# Substitutions in a nanobody against a Bacillaceae ArsR/SmtB family transcription factor

The starting design is a 117-residue nanobody that sits against a mostly helical surface of its target, an ArsR/SmtB family transcription factor from Bacillaceae. All structures and binding outcomes here are computed, and none has experimental support.

Target sequence: MIEMNKQEQLNVIKKDFIDSQKVLLAIGDETRQAILLVLMETECQTGLRVGEITKQTHLSRPAVSHHLRILREAGIILMRKEGTKNLLHLKRSIMLNIHFYL

Starting nanobody: DVQLVESGGGVVQPGGSLRLSCVASGYTGRFSLMGWYRQAPGKEREKVAHILISGSTGYADSAKGRFTISRDESKNTVYLQMNSLRPEDTAAYYCRAFVLRTREAYWGQGTLVTVSS

Numbering is sequential along each chain and follows no antibody scheme. Nanobody CDR3 lies along the target helix carrying Q33, A34, L37, V38 and E41. CDR2 meets target T42, the loop residue Q45, and E52 and Q56 on another helix, while CDR1 reaches target E41 and Q56. Every substitution is made in the nanobody and judged against the reference, the best design so far, which is initially the starting design.

## H50Q and R96K

H50 in CDR2 rests against target T42 and Q45 and hydrogen-bonds to Q45, and R96 in CDR3 forms a salt bridge with target E41. Variant H50Q/R96K is predicted to be strongly affinity-lowering. It has no reliable pose. Glutamine lacks histidine's flat ring, and lysine keeps the charge but loses arginine's forked hydrogen-bonding group. Either change could be responsible.

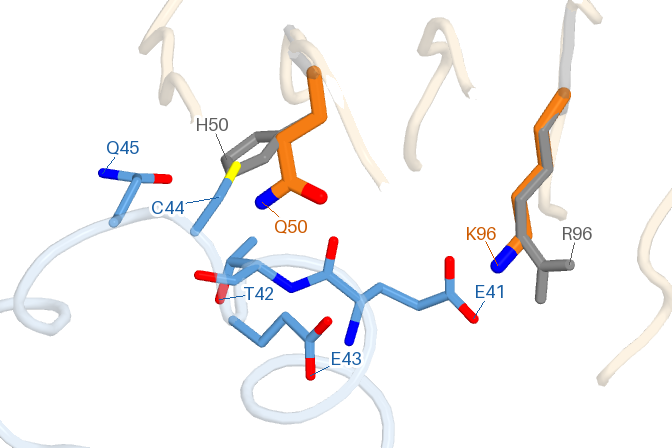
H50Q and R96K (old side chains gray, new ones orange) are overlaid on the reference pose near target E41, T42 and Q45 (blue). These views use one predicted model apiece and draw its polar contacts as dashes; the description keeps to bonds found in a majority of the models.

## S56I and L100F

S56 in CDR2 only grazes target Q45 and E52, whereas L100 in CDR3 nestles among target A34, L37, V38 and T57. The S56I/L100F variant is expected to be a much weaker binder than the reference. Its position on the target is unresolved. Phenylalanine may be too bulky for the leucine's site, or isoleucine may suit its polar surroundings poorly.

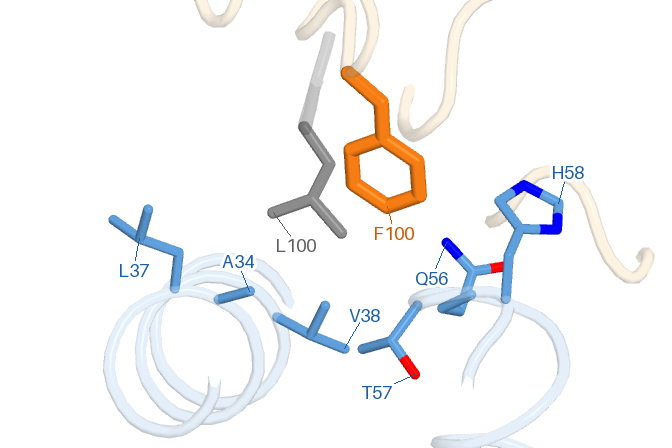
L100F is overlaid on the reference pose among target A34, L37, V38 and T57.

## G58S

G58 in CDR2 makes marginal contact with target C44 and Q45. By the model's reckoning, the G58S variant is a far weaker binder than the reference. This single change leaves no dependable pose. Possibly there is no room for a side chain beside the target loop, or the nanobody needs a backbone conformation that glycine adopts most easily.

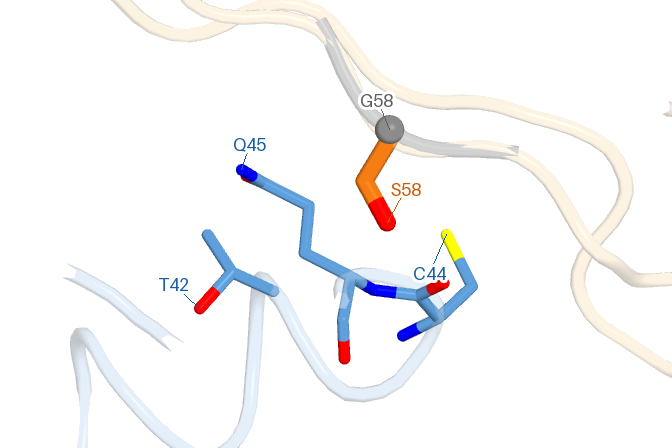
G58S is overlaid on the reference pose beside target C44 and Q45.

## S54N and R96M

S54 in CDR2 hydrogen-bonds to target E52, and R96 pairs with target E41. According to the prediction, S54N/R96M makes the nanobody much worse at holding the target. No convincing complex forms. Methionine cannot make the salt bridge, and asparagine would hold its donor group farther out than serine does, so two polar contacts are at risk together.

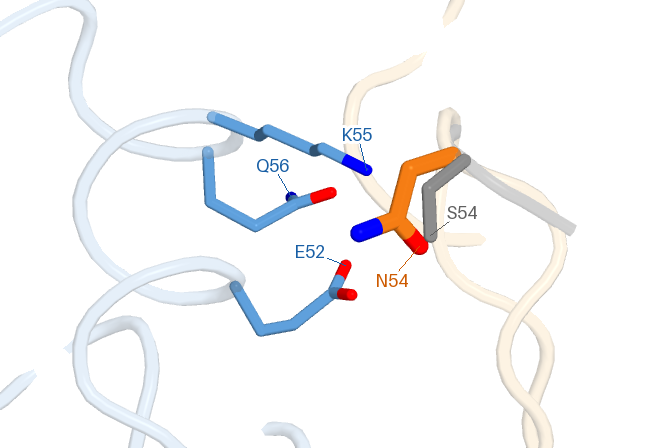
S54N is overlaid on the reference pose near target E52, K55 and Q56.

## T57R and G58I

In CDR2, T57 brushes target Q45, and G58 brushes target C44 and Q45. The T57R and G58I substitutions together sharply reduce predicted affinity. The binding mode is undetermined. Since even serine is disfavored at position 58, the larger isoleucine is a plausible cause, and the effect of the arginine remains unknown.

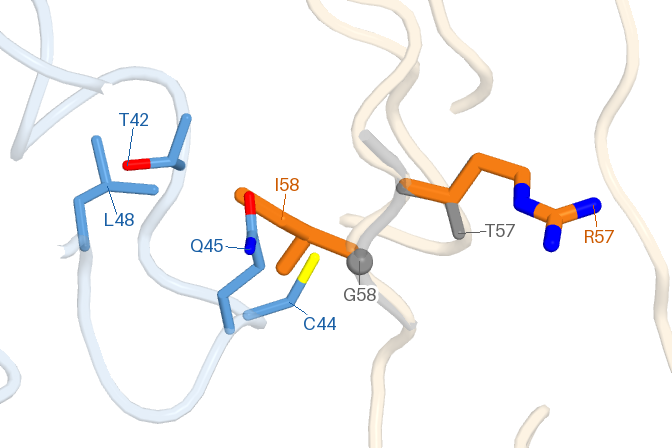
T57R and G58I are overlaid on the reference pose near target C44, Q45 and L48.

## S54D and Y59A

S54 bonds to target E52, and Y59 in CDR2 lies just within reach of target C44. Set against the reference, the S54D/Y59A variant shows far inferior computed binding. It finds no settled placement. Aspartate would put a negative charge beside the target glutamate, although removing the tyrosine ring could also unsettle the nanobody itself.

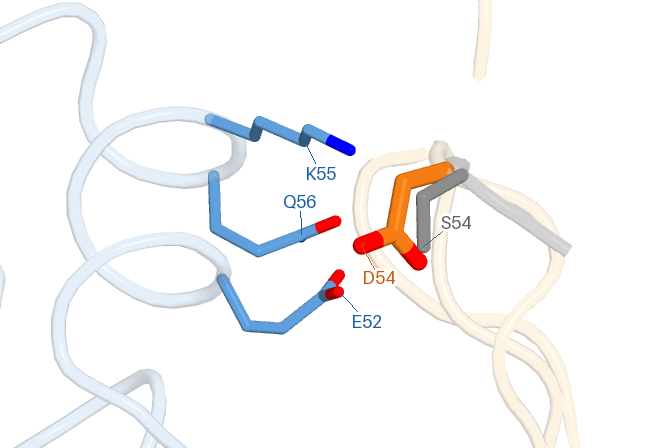
S54D is overlaid on the reference pose near target E52, K55 and Q56.

## L52T and S54I

L52 in CDR2 lies against target T42, E52 and Q56, next to the bond from S54 to target E52. Variant L52T/S54I is predicted to be strongly affinity-lowering. No trustworthy pose emerges. Threonine offers less nonpolar surface than leucine, and isoleucine has no hydroxyl for the glutamate, so both changes may contribute.

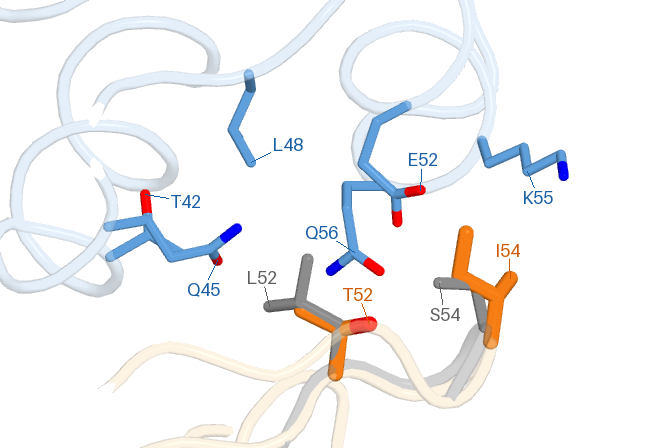
L52T and S54I are overlaid on the reference pose near target T42, E52 and Q56.

## L52I and R96E

L52 covers target T42, E52 and Q56, and R96 supplies the positive partner for target E41. The L52I/R96E variant is expected to bind far more weakly than the reference. It cannot be placed with confidence. Turning a salt bridge into a pair of negative charges is the likelier cause, though the altered branching of isoleucine may also matter.

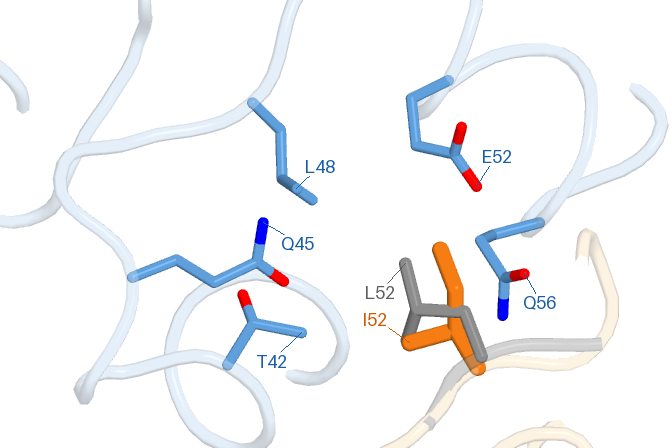
L52I is overlaid on the reference pose near target T42, E52 and Q56.

## S32N

S32 in CDR1 hydrogen-bonds to target Q56 through a backbone contact. By the model's reckoning, the S32N variant is a stronger binder, and it becomes the reference. N32 bonds to both the backbone and the side chain of target Q56, while nanobody I53 loses its backbone hydrogen bond to that residue. Asparagine's amide can both donate and accept, and the fuller engagement of the glutamine apparently outweighs the loss.

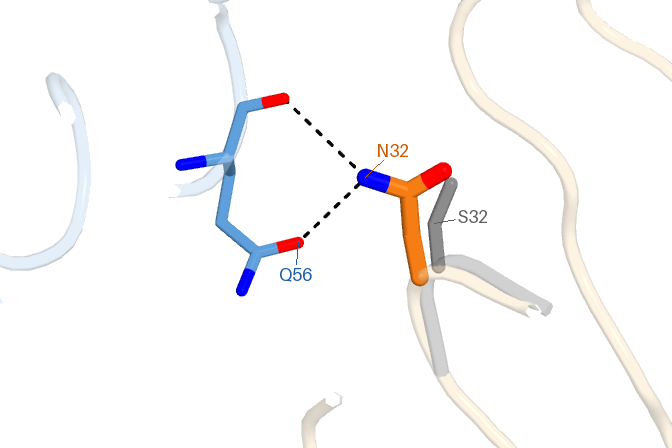
S32N is shown with target Q56.

## L33V and S56E

L33 in CDR1 leans on target E41, and S56 lies at the fringe of target Q45 and E52. According to the prediction, L33V/S56E makes the nanobody better at holding the target, and both substitutions are carried forward. V33 keeps the contact with target E41. Nanobody E56 hydrogen-bonds to target Q45 and forms a salt bridge with target R49, but also approaches the like charge of target E52. The new polar contacts probably outweigh that repulsion, though neither substitution is tested alone.

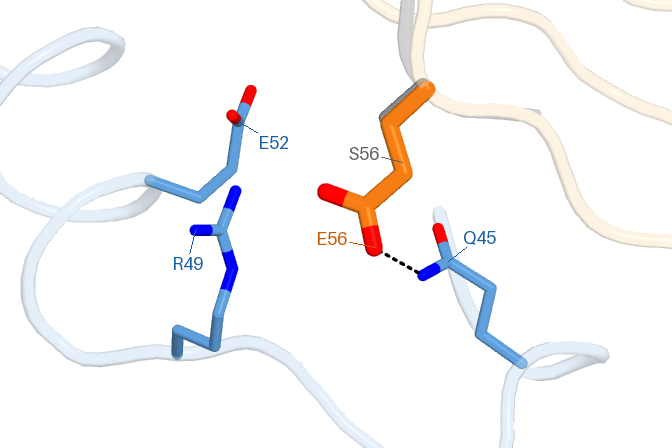
S56E is shown with target Q45, R49 and E52.

## I53N and T102Y

I53 in CDR2 now only skims target Q56, and T102 in CDR3 has no persistent target contact. The I53N and T102Y substitutions together enhance predicted affinity, giving a new reference. N53 hydrogen-bonds to target Q56, and nanobody L52 regains its packing against that residue, while Y102 makes no lasting contact. An amide partner for the glutamine is the more evident explanation, but an indirect effect of the tyrosine cannot be excluded.

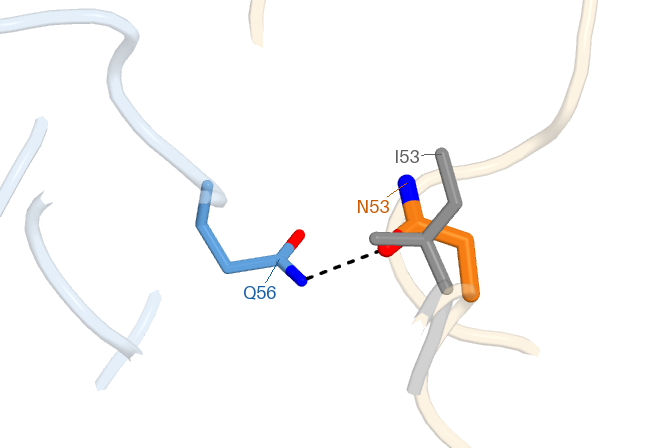
I53N is shown with target Q56.

## N53H

N53 holds a hydrogen bond to target Q56. Set against the reference, the N53H variant shows inferior computed binding, so asparagine stays. H53 loses the bond and scarcely reaches the glutamine, much like the earlier isoleucine. Polarity alone seems insufficient here, and the size and geometry of asparagine's amide probably matter.

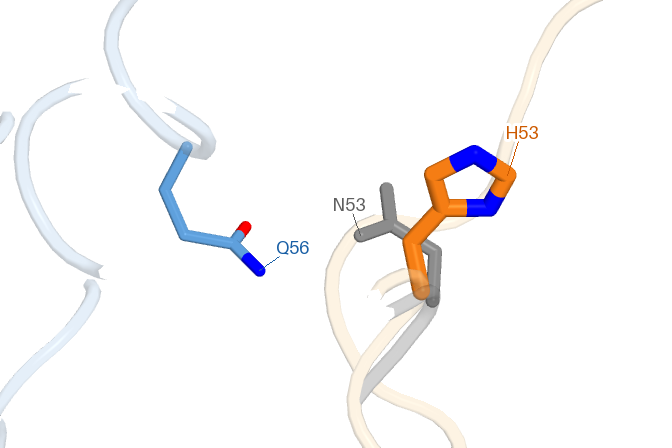
N53H is shown with target Q56.

## T57Y and G58S

Nanobody T57 and G58 remain in light contact with target Q45, and G58 also with target C44. Variant T57Y/G58S is predicted to be strongly affinity-lowering. It has no well-defined pose. This matches G58S alone in the starting design, suggesting that the need for glycine persists and revealing little about tyrosine at position 57.

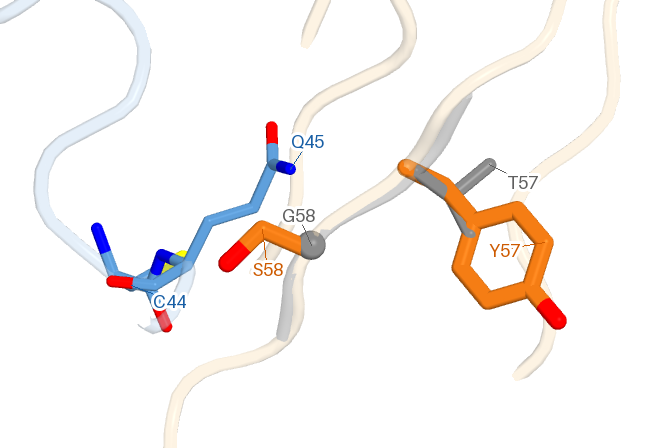
T57Y and G58S are overlaid on the reference pose beside target C44 and Q45.

## R103F

R103 in CDR3 hydrogen-bonds to target Q33 and the backbone of target E30, and lies along target L37. The R103F variant is expected to be a much weaker binder than the reference. The nanobody adopts a different pose, with F103 against target L36, M95, I98 and L102. Phenylalanine cannot make arginine's hydrogen bonds, which probably help fix the original orientation, and the new hydrophobic contacts do not appear to compensate.

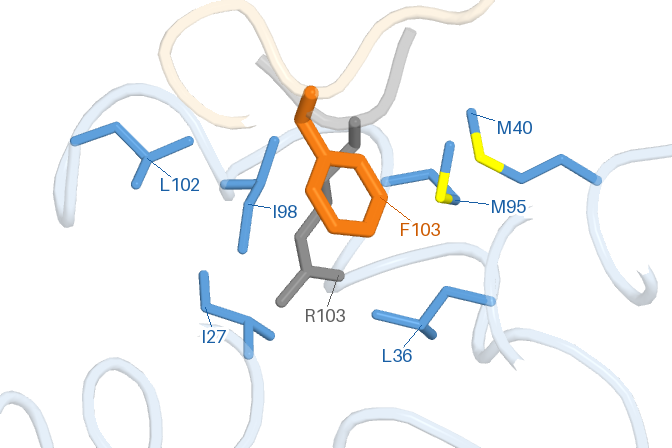
R103F is shown near target L36, M95, I98 and L102, with the reference nanobody overlaid on the variant's pose.

## V33F and L100G

V33 rests on target E41, and L100 fills the site formed by target A34, L37, V38 and T57. By the model's reckoning, the V33F/L100G variant is a far weaker binder than the reference. No credible docking results. Glycine would leave the hydrophobic site empty and loosen CDR3, while phenylalanine may crowd target E41. The two effects cannot be separated.

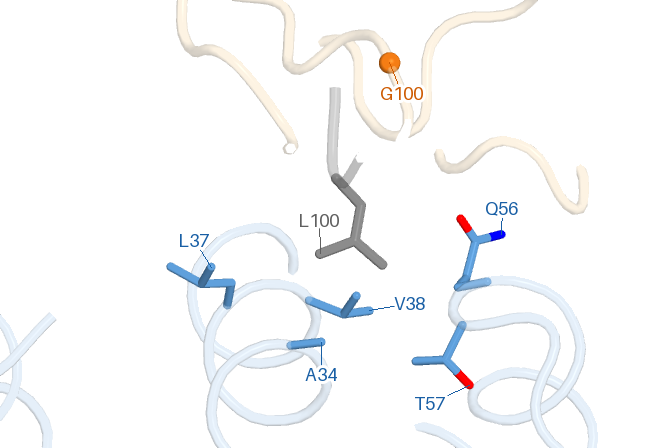
L100G is overlaid on the reference pose among target A34, L37, V38 and T57.

## R30S and E104T

Neither R30 in CDR1 nor E104 in CDR3 keeps a steady contact with the target. According to the prediction, R30S/E104T makes the nanobody no better or worse at holding it, and the reference is unchanged. S30 and T104 also stay clear of the target, which probably explains why removing these two charges matters little.

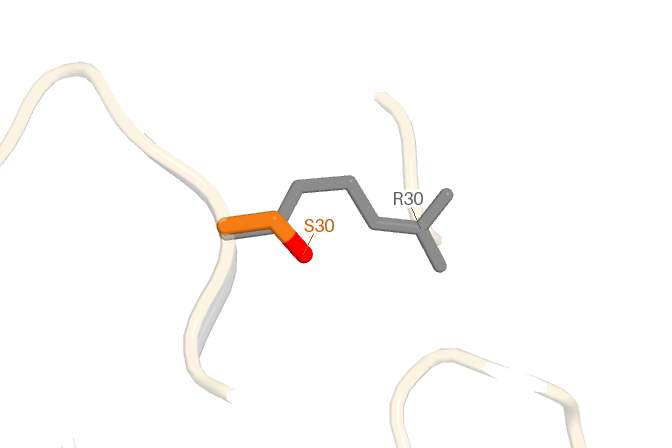
R30S is shown with no target residue close enough to draw.

## R30S and R101K

R30 and the CDR3 residue R101 both lack a persistent target contact. The R30S and R101K substitutions are about neutral with respect to predicted affinity and are not retained. Neither new side chain engages the target. Although it neighbors L100, position 101 appears to tolerate this conservative exchange.

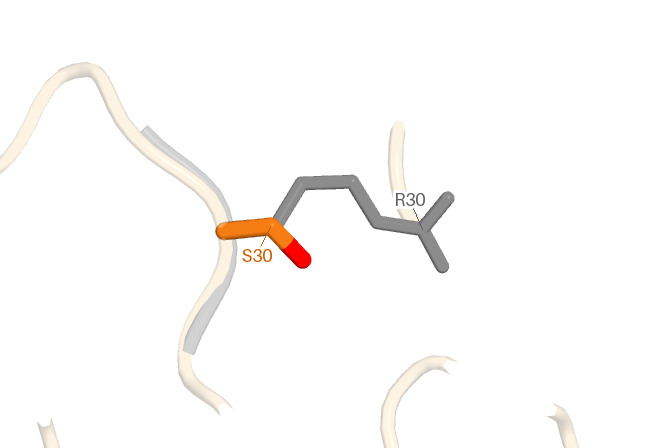
R30S is shown, with no target residue in drawing range.

## The final design

The best design overall carries S32N, L33V, I53N, S56E and T102Y. It is predicted to bind far better than the starting design, with moderate confidence in the modelled interface. Framework residue K47 also touches target C44 and bonds to the backbone of target E41. Nanobody E56 keeps its bond to target Q45 and stays near target E52, but its salt bridge with target R49 is not evident in the final complex and remains uncertain.

Final nanobody: DVQLVESGGGVVQPGGSLRLSCVASGYTGRFNVMGWYRQAPGKEREKVAHILNSGETGYADSAKGRFTISRDESKNTVYLQMNSLRPEDTAAYYCRAFVLRYREAYWGQGTLVTVSS

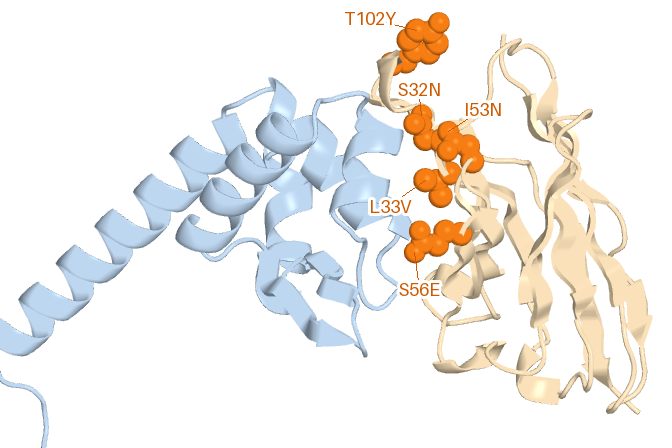
The final complex is shown with the target pale blue, the nanobody pale orange and the side chains that differ from the start as orange spheres.

## What the target favors

The predictions favor keeping the original core. In CDR3, L100 fills the site at target A34, L37, V38 and T57, F98 covers target L37 and E41, R96 pairs with target E41, and R103 bonds to target E30 and Q33. In CDR2, H50 engages target T42 and Q45, L52 lies across target T42, E52 and Q56, and S54 offers a hydroxyl to target E52. Single substitutions support R103 and the glycine at nanobody position 58. The case for the others rests on contacts and, except for F98, on paired substitutions.

Predicted gains come with polar contacts around this core: asparagines at nanobody positions 32 and 53 for target Q56, and glutamate at position 56 for target Q45, accompanied by a compact aliphatic residue at position 33. The tested changes at nanobody positions 30, 101 and 104 make little difference. The predictions disfavor a side chain at position 58, histidine at 53 and phenylalanine at 103. More tentatively, they argue against resizing L100, replacing R96, or placing acidic residues directly opposite target E41 and E52.